# Design review: a nanobody against a Shewanella DUF2057 family protein

The target is a DUF2057 family protein from Shewanella: MKAQHIVLYSILLLMASQVQGASLSVGDNLKIESINGQRVNAQEVELKEGIHMVALKFSDFYVINAEDSGWVRSEPLFTRVQIEQGEAVMLQTHPLHSEEEAQEFLEDPVVNLVSNKRADGRQMLMNQSQIVTHLLQGK

Starting nanobody, numbered sequentially along the chain: QVQLVESGGGLVQVGGSLRLSCVVSGSITSLYIIGWYRQAPGKRREMVADITSGGITFYAGSVKGRFTISRDNAKKTSYLQMNNVKPEDTGVYYCRLLTLYDYWGQGTQVTVSS

Modelled complex:
């Protein structure tokens, strides 16, 4: 094996290792419950490039006063994420400082989509009945 | 089929105003985000403004206070009112509709002349 072949194999291995799958992560008050119907329950997953149906759950803890505090949790919230090869996508809420702000967020849940490859944008989260309506109408 | 048609682009003087329209044709749900993105030559496409079905608006920092997004749900139309335009507002403006699926228009050119 000539030295040129060893260098070529090393370059190919480096290029192959640079061609990694995409990833999806979420902010601290979110959890990835499932991807394409498969339960994952994680803050970050590696995914293949392509389109994924993602179910998230919102959960955060708020102190109301010295005697009263509690969790705000959502039912599963769904979104469709298109991810490109080698892309890292993060879904996160804007800062939520109170139970009232969290409840307002959950009435019309819109998160920031932050990407290392595309312009940042907004991403809508849908409850189950909303996603079913979209699937029946938006084909 | 869902289609987005932008209109209202063109030439505008620095400090002037322009109104863009995006008409959605086809069957869509009542729950969607519609908005505007722009791309200047040699730059990445960037968000300009979004508006939710509930009327919540989001703006890029560079346009806040100068641009106003609105929507008419009955006409399935979004408007971007561009006031006090600057040379850096020059670019192709794309309408984006987000339901469960992501739809884009073909874009309309806005050119700010000094």
């Amino acid at each position: 094996m000539k030295a040129q072949h060893i260098v070529l194999y090393s370059i190919l291995l480096l290029m192959a290792s640079q061609v990694q799958g995409a990833s999806l992560s979420v902010g601290d008050n979110l959890k990835i419950e499932s991807i394409n119907g498969q339960r994952v329950n994680a803050q970050e997953v590696e995914l293949k490039e392509g389109i994924h149906m993602v179910a998230l759950k919102f959960s955060d803890f708020y102190v109301i006063n010295a005697e009263d505090s509690g969790w705000v949790r959502s039912e599963p919230l769904f979104t469709r994420v298109q991810i490109e090869q080698g892309e890292a996508v993060m879904l996160q809420t804007h800062p939520l400082h109170s139970e009232e702000e969290a409840q307002e967020f959950l009435e019309d849940p819109v998160v920031n989509l932050v990407s290392n490859k595309r312009a940042d944008g907004r991403q809508m989260l849908m409850n189950q009945s909303q996603i079913v309506t979209h699937l029946l109408q938006g084909k | 089929q869902v289609q987005l048609v932008e209109s209202g682009g063109g030439l505008v003087q620095v400090g002037g105003s322009l109104r863009l329209s995006c008409v959605v044709s086809g069957s869509i749900t009542s729950l969607y985000i519609i908005g505007w993105y722009r791309q200047a030559p040699g730059k990445r496409r960037e968000m300009v403004a979004d508006i939710t079905s509930g009327g919540i608006t989001f703006y890029a920092g560079s346009v806040k206070g100068r641009f106003t997004i609105s929507r008419d749900n009955a006409k399935k139309t979004s408007y971007l009112q561009m006031n006090n335009v600057k040379p850096e507002d020059t670019g192709v403006y794309y309408c984006r509709l987000l339901t469960l699926y992501d739809y884009w228009g073909q874009g309309t050119q806005v050119t700010v002349s000094s």

All structures and outcomes here are computational predictions, and no binding has been measured.

## CDR3 and the loops beside it

Step 1 makes Y101R in the nanobody, a large predicted loss. The CDR3 tyrosine rests against target R80 and G138, whereas the arginine variant has no reliable binding pose. Replacing an aromatic ring with a positive charge beside R80 plausibly turns packing into repulsion.

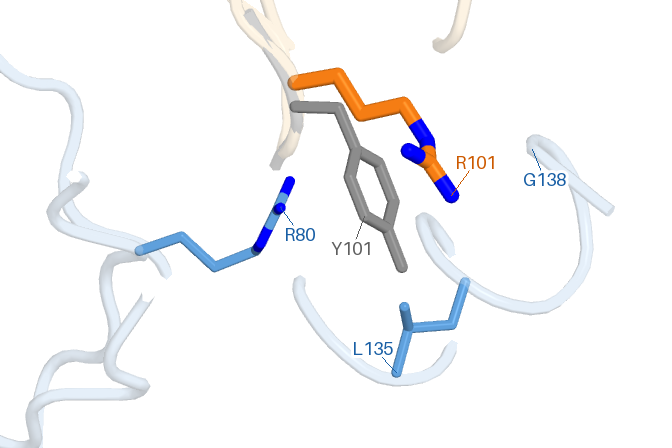
Y101R is shown with the old side chain in gray, the new one in orange, and target R80, L135 and G138 in blue. Only one of the repeated predictions is pictured each time, with dashes for its possible hydrogen bonds; the text goes by what most predictions agree on, which may be fewer bonds.

Step 2, Y32W+F58L, is predicted to be deleterious. Y32 in CDR1 only grazes target M124, while F58 in CDR2 lies against target V110 and R122. The variant cannot be placed with confidence, and either the bulkier ring at 32 or the missing ring at 58 could be responsible.

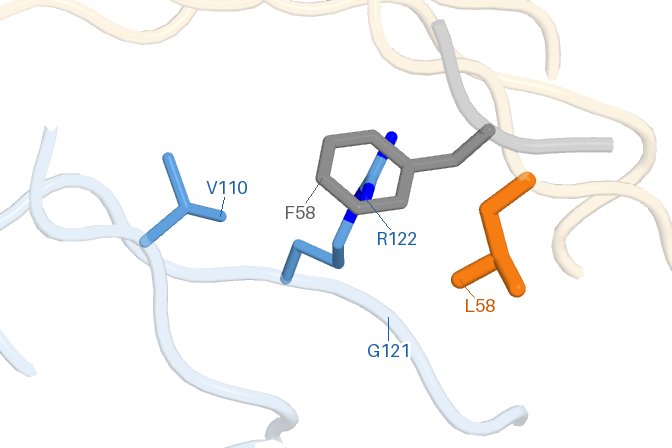
F58L is shown with target V110, G121 and R122.

With T29Y+T52R in step 3, the modelled interface deteriorates. Binder T29 hydrogen-bonds to target H134 and touches Q137, and binder T52 hydrogen-bonds to target D108. Much larger side chains may disrupt these short-range contacts, but the resulting pose is uncertain and the two effects cannot be separated.

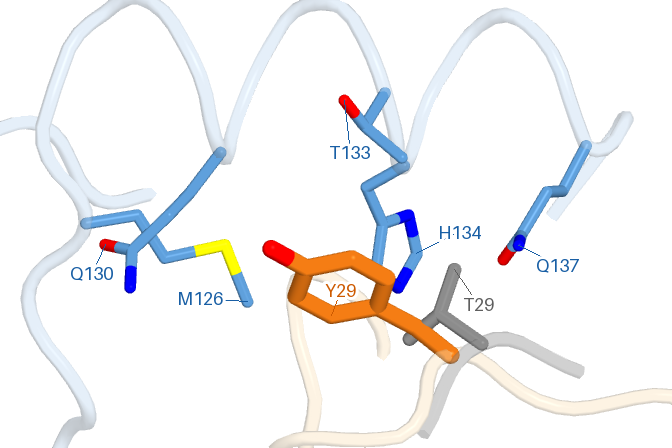
T29Y appears near target Q130, H134 and Q137.

Step 4 introduces T99R, and the variant is predicted to bind more weakly. The CDR3 threonine sits against target H134, and with arginine no convincing pose emerges. A long, charged side chain may fit poorly beside this helix. The starting sequence remains the working design.

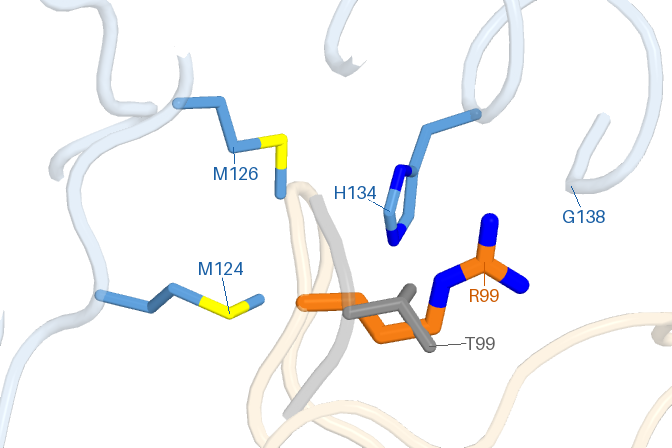
T99R is overlaid on the earlier pose, with target M124, M126, H134 and G138.

## Around target D108, M124 and H134

G54R, in step 5, gives a predicted gain. The CDR2 glycine hardly reaches target D108, but arginine packs against it and hydrogen-bonds to the backbone of target E107. A long, positive donor seems well suited to this acidic patch. Elsewhere, binder S27 gains a hydrogen bond to target K139, and binder L31 meets target M126. G54R enters the working design.

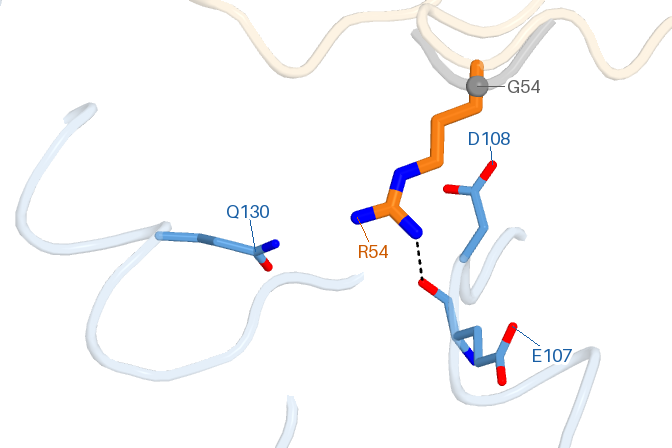
G54R is shown with target E107, D108 and Q130.

In step 6, Y32L makes the modelled interaction much weaker. The tyrosine has only marginal contact with target M124, yet the leucine variant lacks a dependable pose. Direct contacts do not explain this, and the ring may instead support the shape of CDR1.

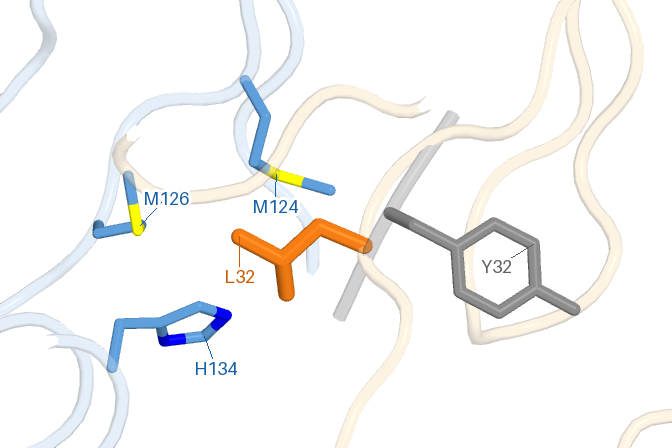
Y32L appears with target M124, M126 and H134.

Step 7, L100H, is predicted to be strongly deleterious. The CDR3 leucine nestles among target R80, I131, H134 and L135, and histidine leaves the complex poorly defined. This largely hydrophobic site probably disfavors a polar ring.

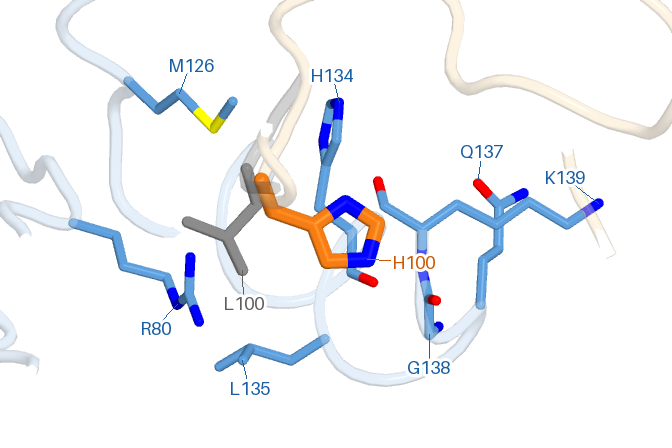
L100H is overlaid on the earlier pose, near target R80, M126, H134 and L135.

Step 8 makes L31R, and the modelled interface improves. The CDR1 leucine contacts target M124, M126, Q130 and H134, with a backbone hydrogen bond to H134. Arginine keeps the M124 contact, forms a salt bridge with target D108, and hydrogen-bonds to Q130 and the backbones of P109 and L125. Its aliphatic stem apparently preserves some packing while its charged tip finds polar partners. Although binder F58 loses contact with target V110, L31R is carried forward.

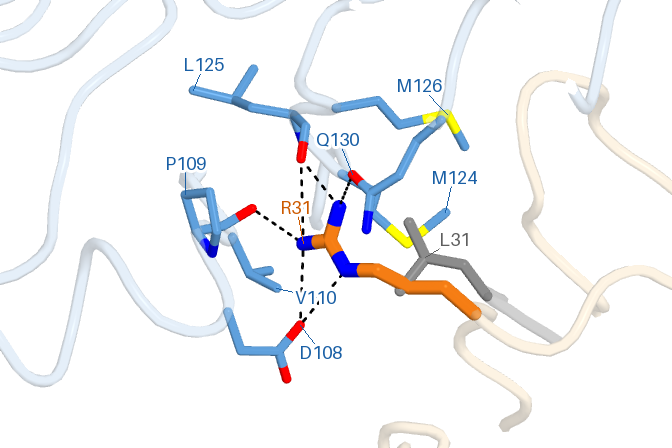
L31R is shown among target D108, P109, M124, L125 and Q130.

Y32I, in step 9, brings a large predicted loss. Like tyrosine, isoleucine merely brushes target M124, so the contact changes lie elsewhere. Binder S27 leaves target K139 and binder R31 loses its bond to target Q130, while binder T99 and Y101 gain contacts with target H134. Together with Y32L, this suggests a structural role for the tyrosine that aliphatic residues cannot fill.

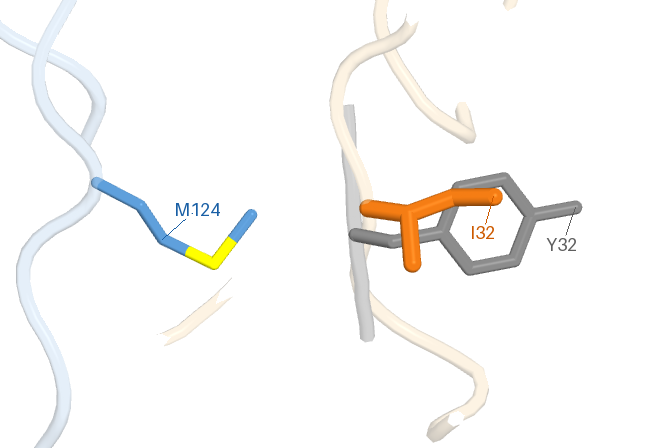
Y32I appears beside target M124.

Step 10, I56R, is predicted to be neutral. The CDR2 isoleucine scarcely meets target R122, whereas arginine forms a salt bridge with target E107, bonds to the E104 backbone and lies against D108. Binder T99 and Y101 also gain contacts with target H134, but binder T29 loses its bond there and S27 parts from target K139. These changes may cancel out, and the working design keeps I56.

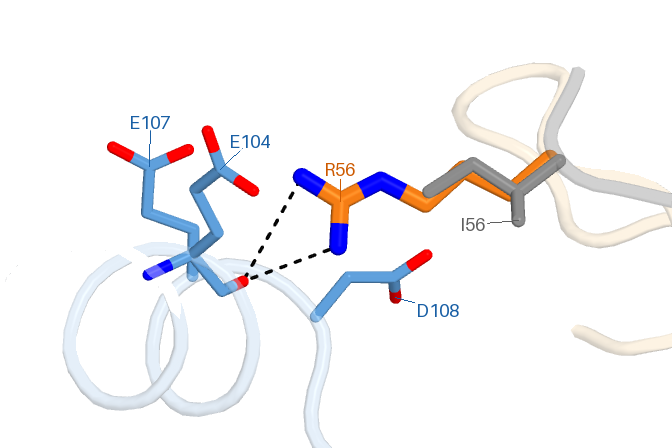
I56R is shown with target E104, E107 and D108.

## CDR3 along the target strand and helix

With L98H in step 11, the nanobody is predicted to bind more tightly. Leucine contacts target Q123 alone, while histidine also packs against target M124 and hydrogen-bonds to its backbone. The ring appears to satisfy a backbone group on this strand, which leucine cannot do.

Elsewhere, binder I33 reaches target R122, and binder R44 and T99 bond to the target's N116 backbone and H134, respectively. Binder S27 loses target K139, and binder T29 loses its bond to target H134. L98H joins the working design.

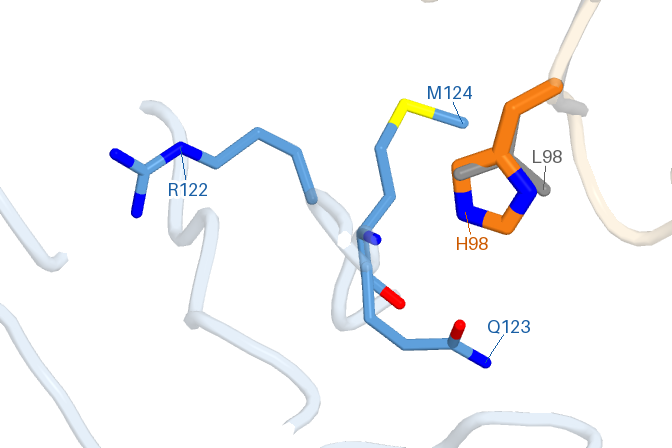
L98H appears alongside target R122, Q123 and M124.

Step 12, L100F, leaves predicted binding essentially unchanged. Both side chains contact target R80, M126, I131 and H134, and phenylalanine adds M53. Binder D50 gains a salt bridge with target R122, but the hydrogen bonds from binder T99 and the position 100 backbone to target H134 disappear. The site seems to tolerate a larger hydrophobic group without rewarding it, so L100 stays.

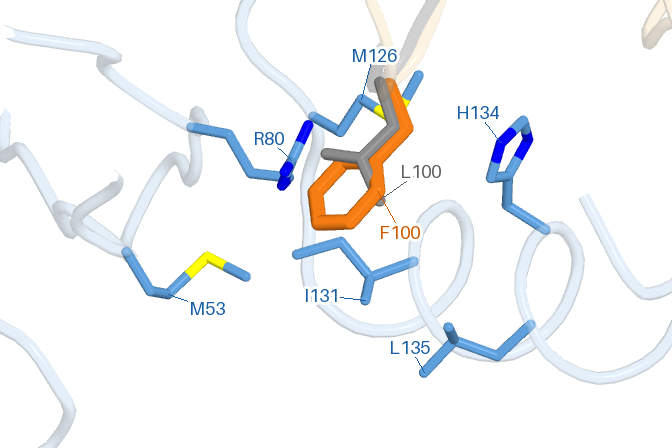
L100F is shown among target M53, R80, M126, I131 and H134.

Under R96A, in step 13, the modelled interface deteriorates sharply. Arginine hydrogen-bonds to the backbone of target R122, whereas alanine makes no lasting contact. Binder H98 also loses its hold on target Q123 and M124, suggesting that R96 helps align CDR3 with the strand. A new salt bridge from binder D50 to target R122 and contact between binder L100 and target L135 do not compensate.

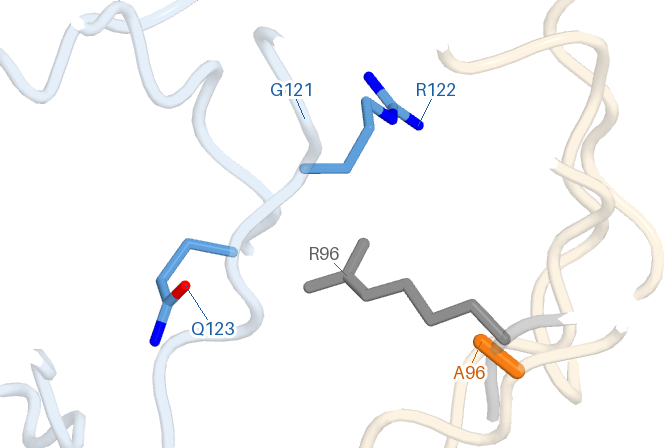
R96A appears with target G121, R122 and Q123.

## Across target V110, R122 and H134

Step 14 combines I33V+T99N and is predicted to be beneficial. Valine in CDR1 keeps isoleucine's contact with target V110 but gives up R122 and M124. Asparagine stays against target H134 without threonine's hydrogen bond. Binder T52, R54 and F58 gain packing with target V110, E107 and H94, respectively, while binder R44 and L100 shed some contacts. CDR2 may settle more closely, though neither mutation can be credited alone. Both are carried forward.

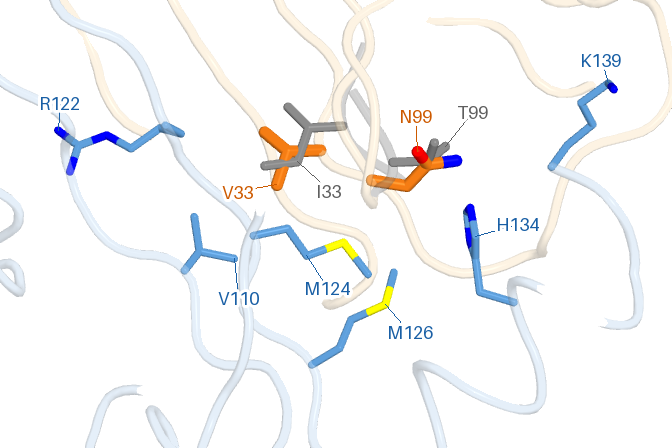
I33V+T99N is shown with target V110, R122, M124 and H134.

R96E+Y101G, in step 15, is predicted to bind far more weakly. The mutations remove the side chains that bond to the target's R122 backbone and rest on its R80, and no trustworthy pose remains. Glutamate cannot donate arginine's hydrogen bond, and glycine offers almost no packing surface. Either could explain the result, given the earlier losses at both positions.

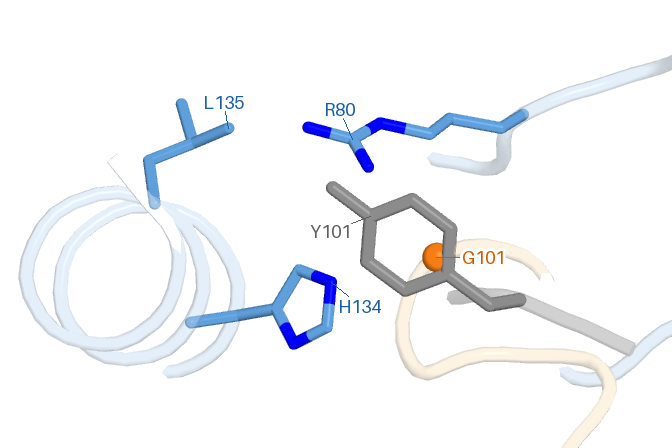
Y101G appears with target R80, H134 and L135.

Step 16 makes T29S+F58W, and the modelled interaction is about as strong as before. Serine gives up threonine's contacts with target H134 and K139, while tryptophan keeps target R122 and trades H94 for V110. Binder V33 and D50 gain interactions with target R122, but binder T52 and R54 lose their packing with target V110 and E107. The exchanges appear to balance, and neither mutation is kept.

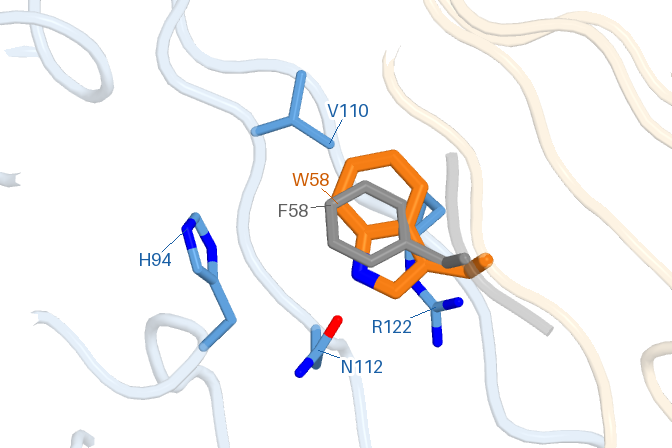
F58W is shown with target H94, V110, N112 and R122.

## The whole interface

The best design carries L31R+I33V+G54R+L98H+T99N. It has a confidently modelled interface and represents a large predicted gain over the start.

Its sequence is: QVQLVESGGGLVQVGGSLRLSCVVSGSITSRYVIGWYRQAPGKRREMVADITSRGITFYAGSVKGRFTISRDNAKKTSYLQMNNVKPEDTGVYYCRLHNLYDYWGQGTQVTVSS

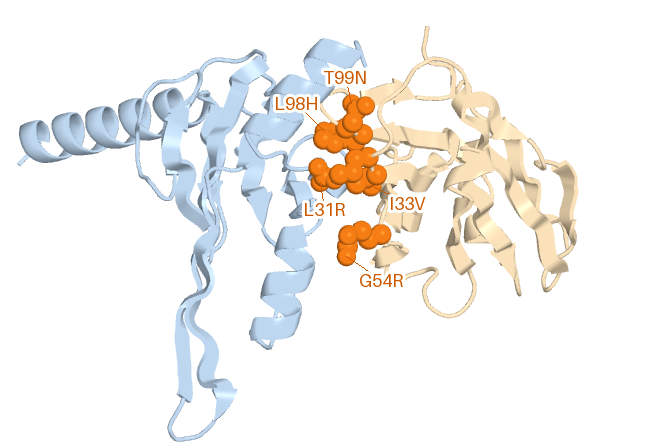
The final complex is shown with the target in pale blue, the binder in pale orange and the mutated side chains as orange spheres.

The predictions favor a binder that hydrogen-bonds to the backbone of the target's R122–M124 strand, through arginine at binder position 96 and histidine at 98. They also favor arginines at 31 and 54 facing the target's acidic E107–D108 patch, although a further arginine at 56 adds no clear benefit.

Near target R80 and the helix bearing H134, the preference is for a hydrophobic leucine or phenylalanine at binder position 100 and tyrosine at 101. Valine at 33 and asparagine at 99 are supported only as a pair.

The predictions argue against removing binder R96, placing arginine at 99 or 101, or putting histidine at 100. They also favor keeping binder Y32, since every variant that replaces it fares worse despite how little it touches the target.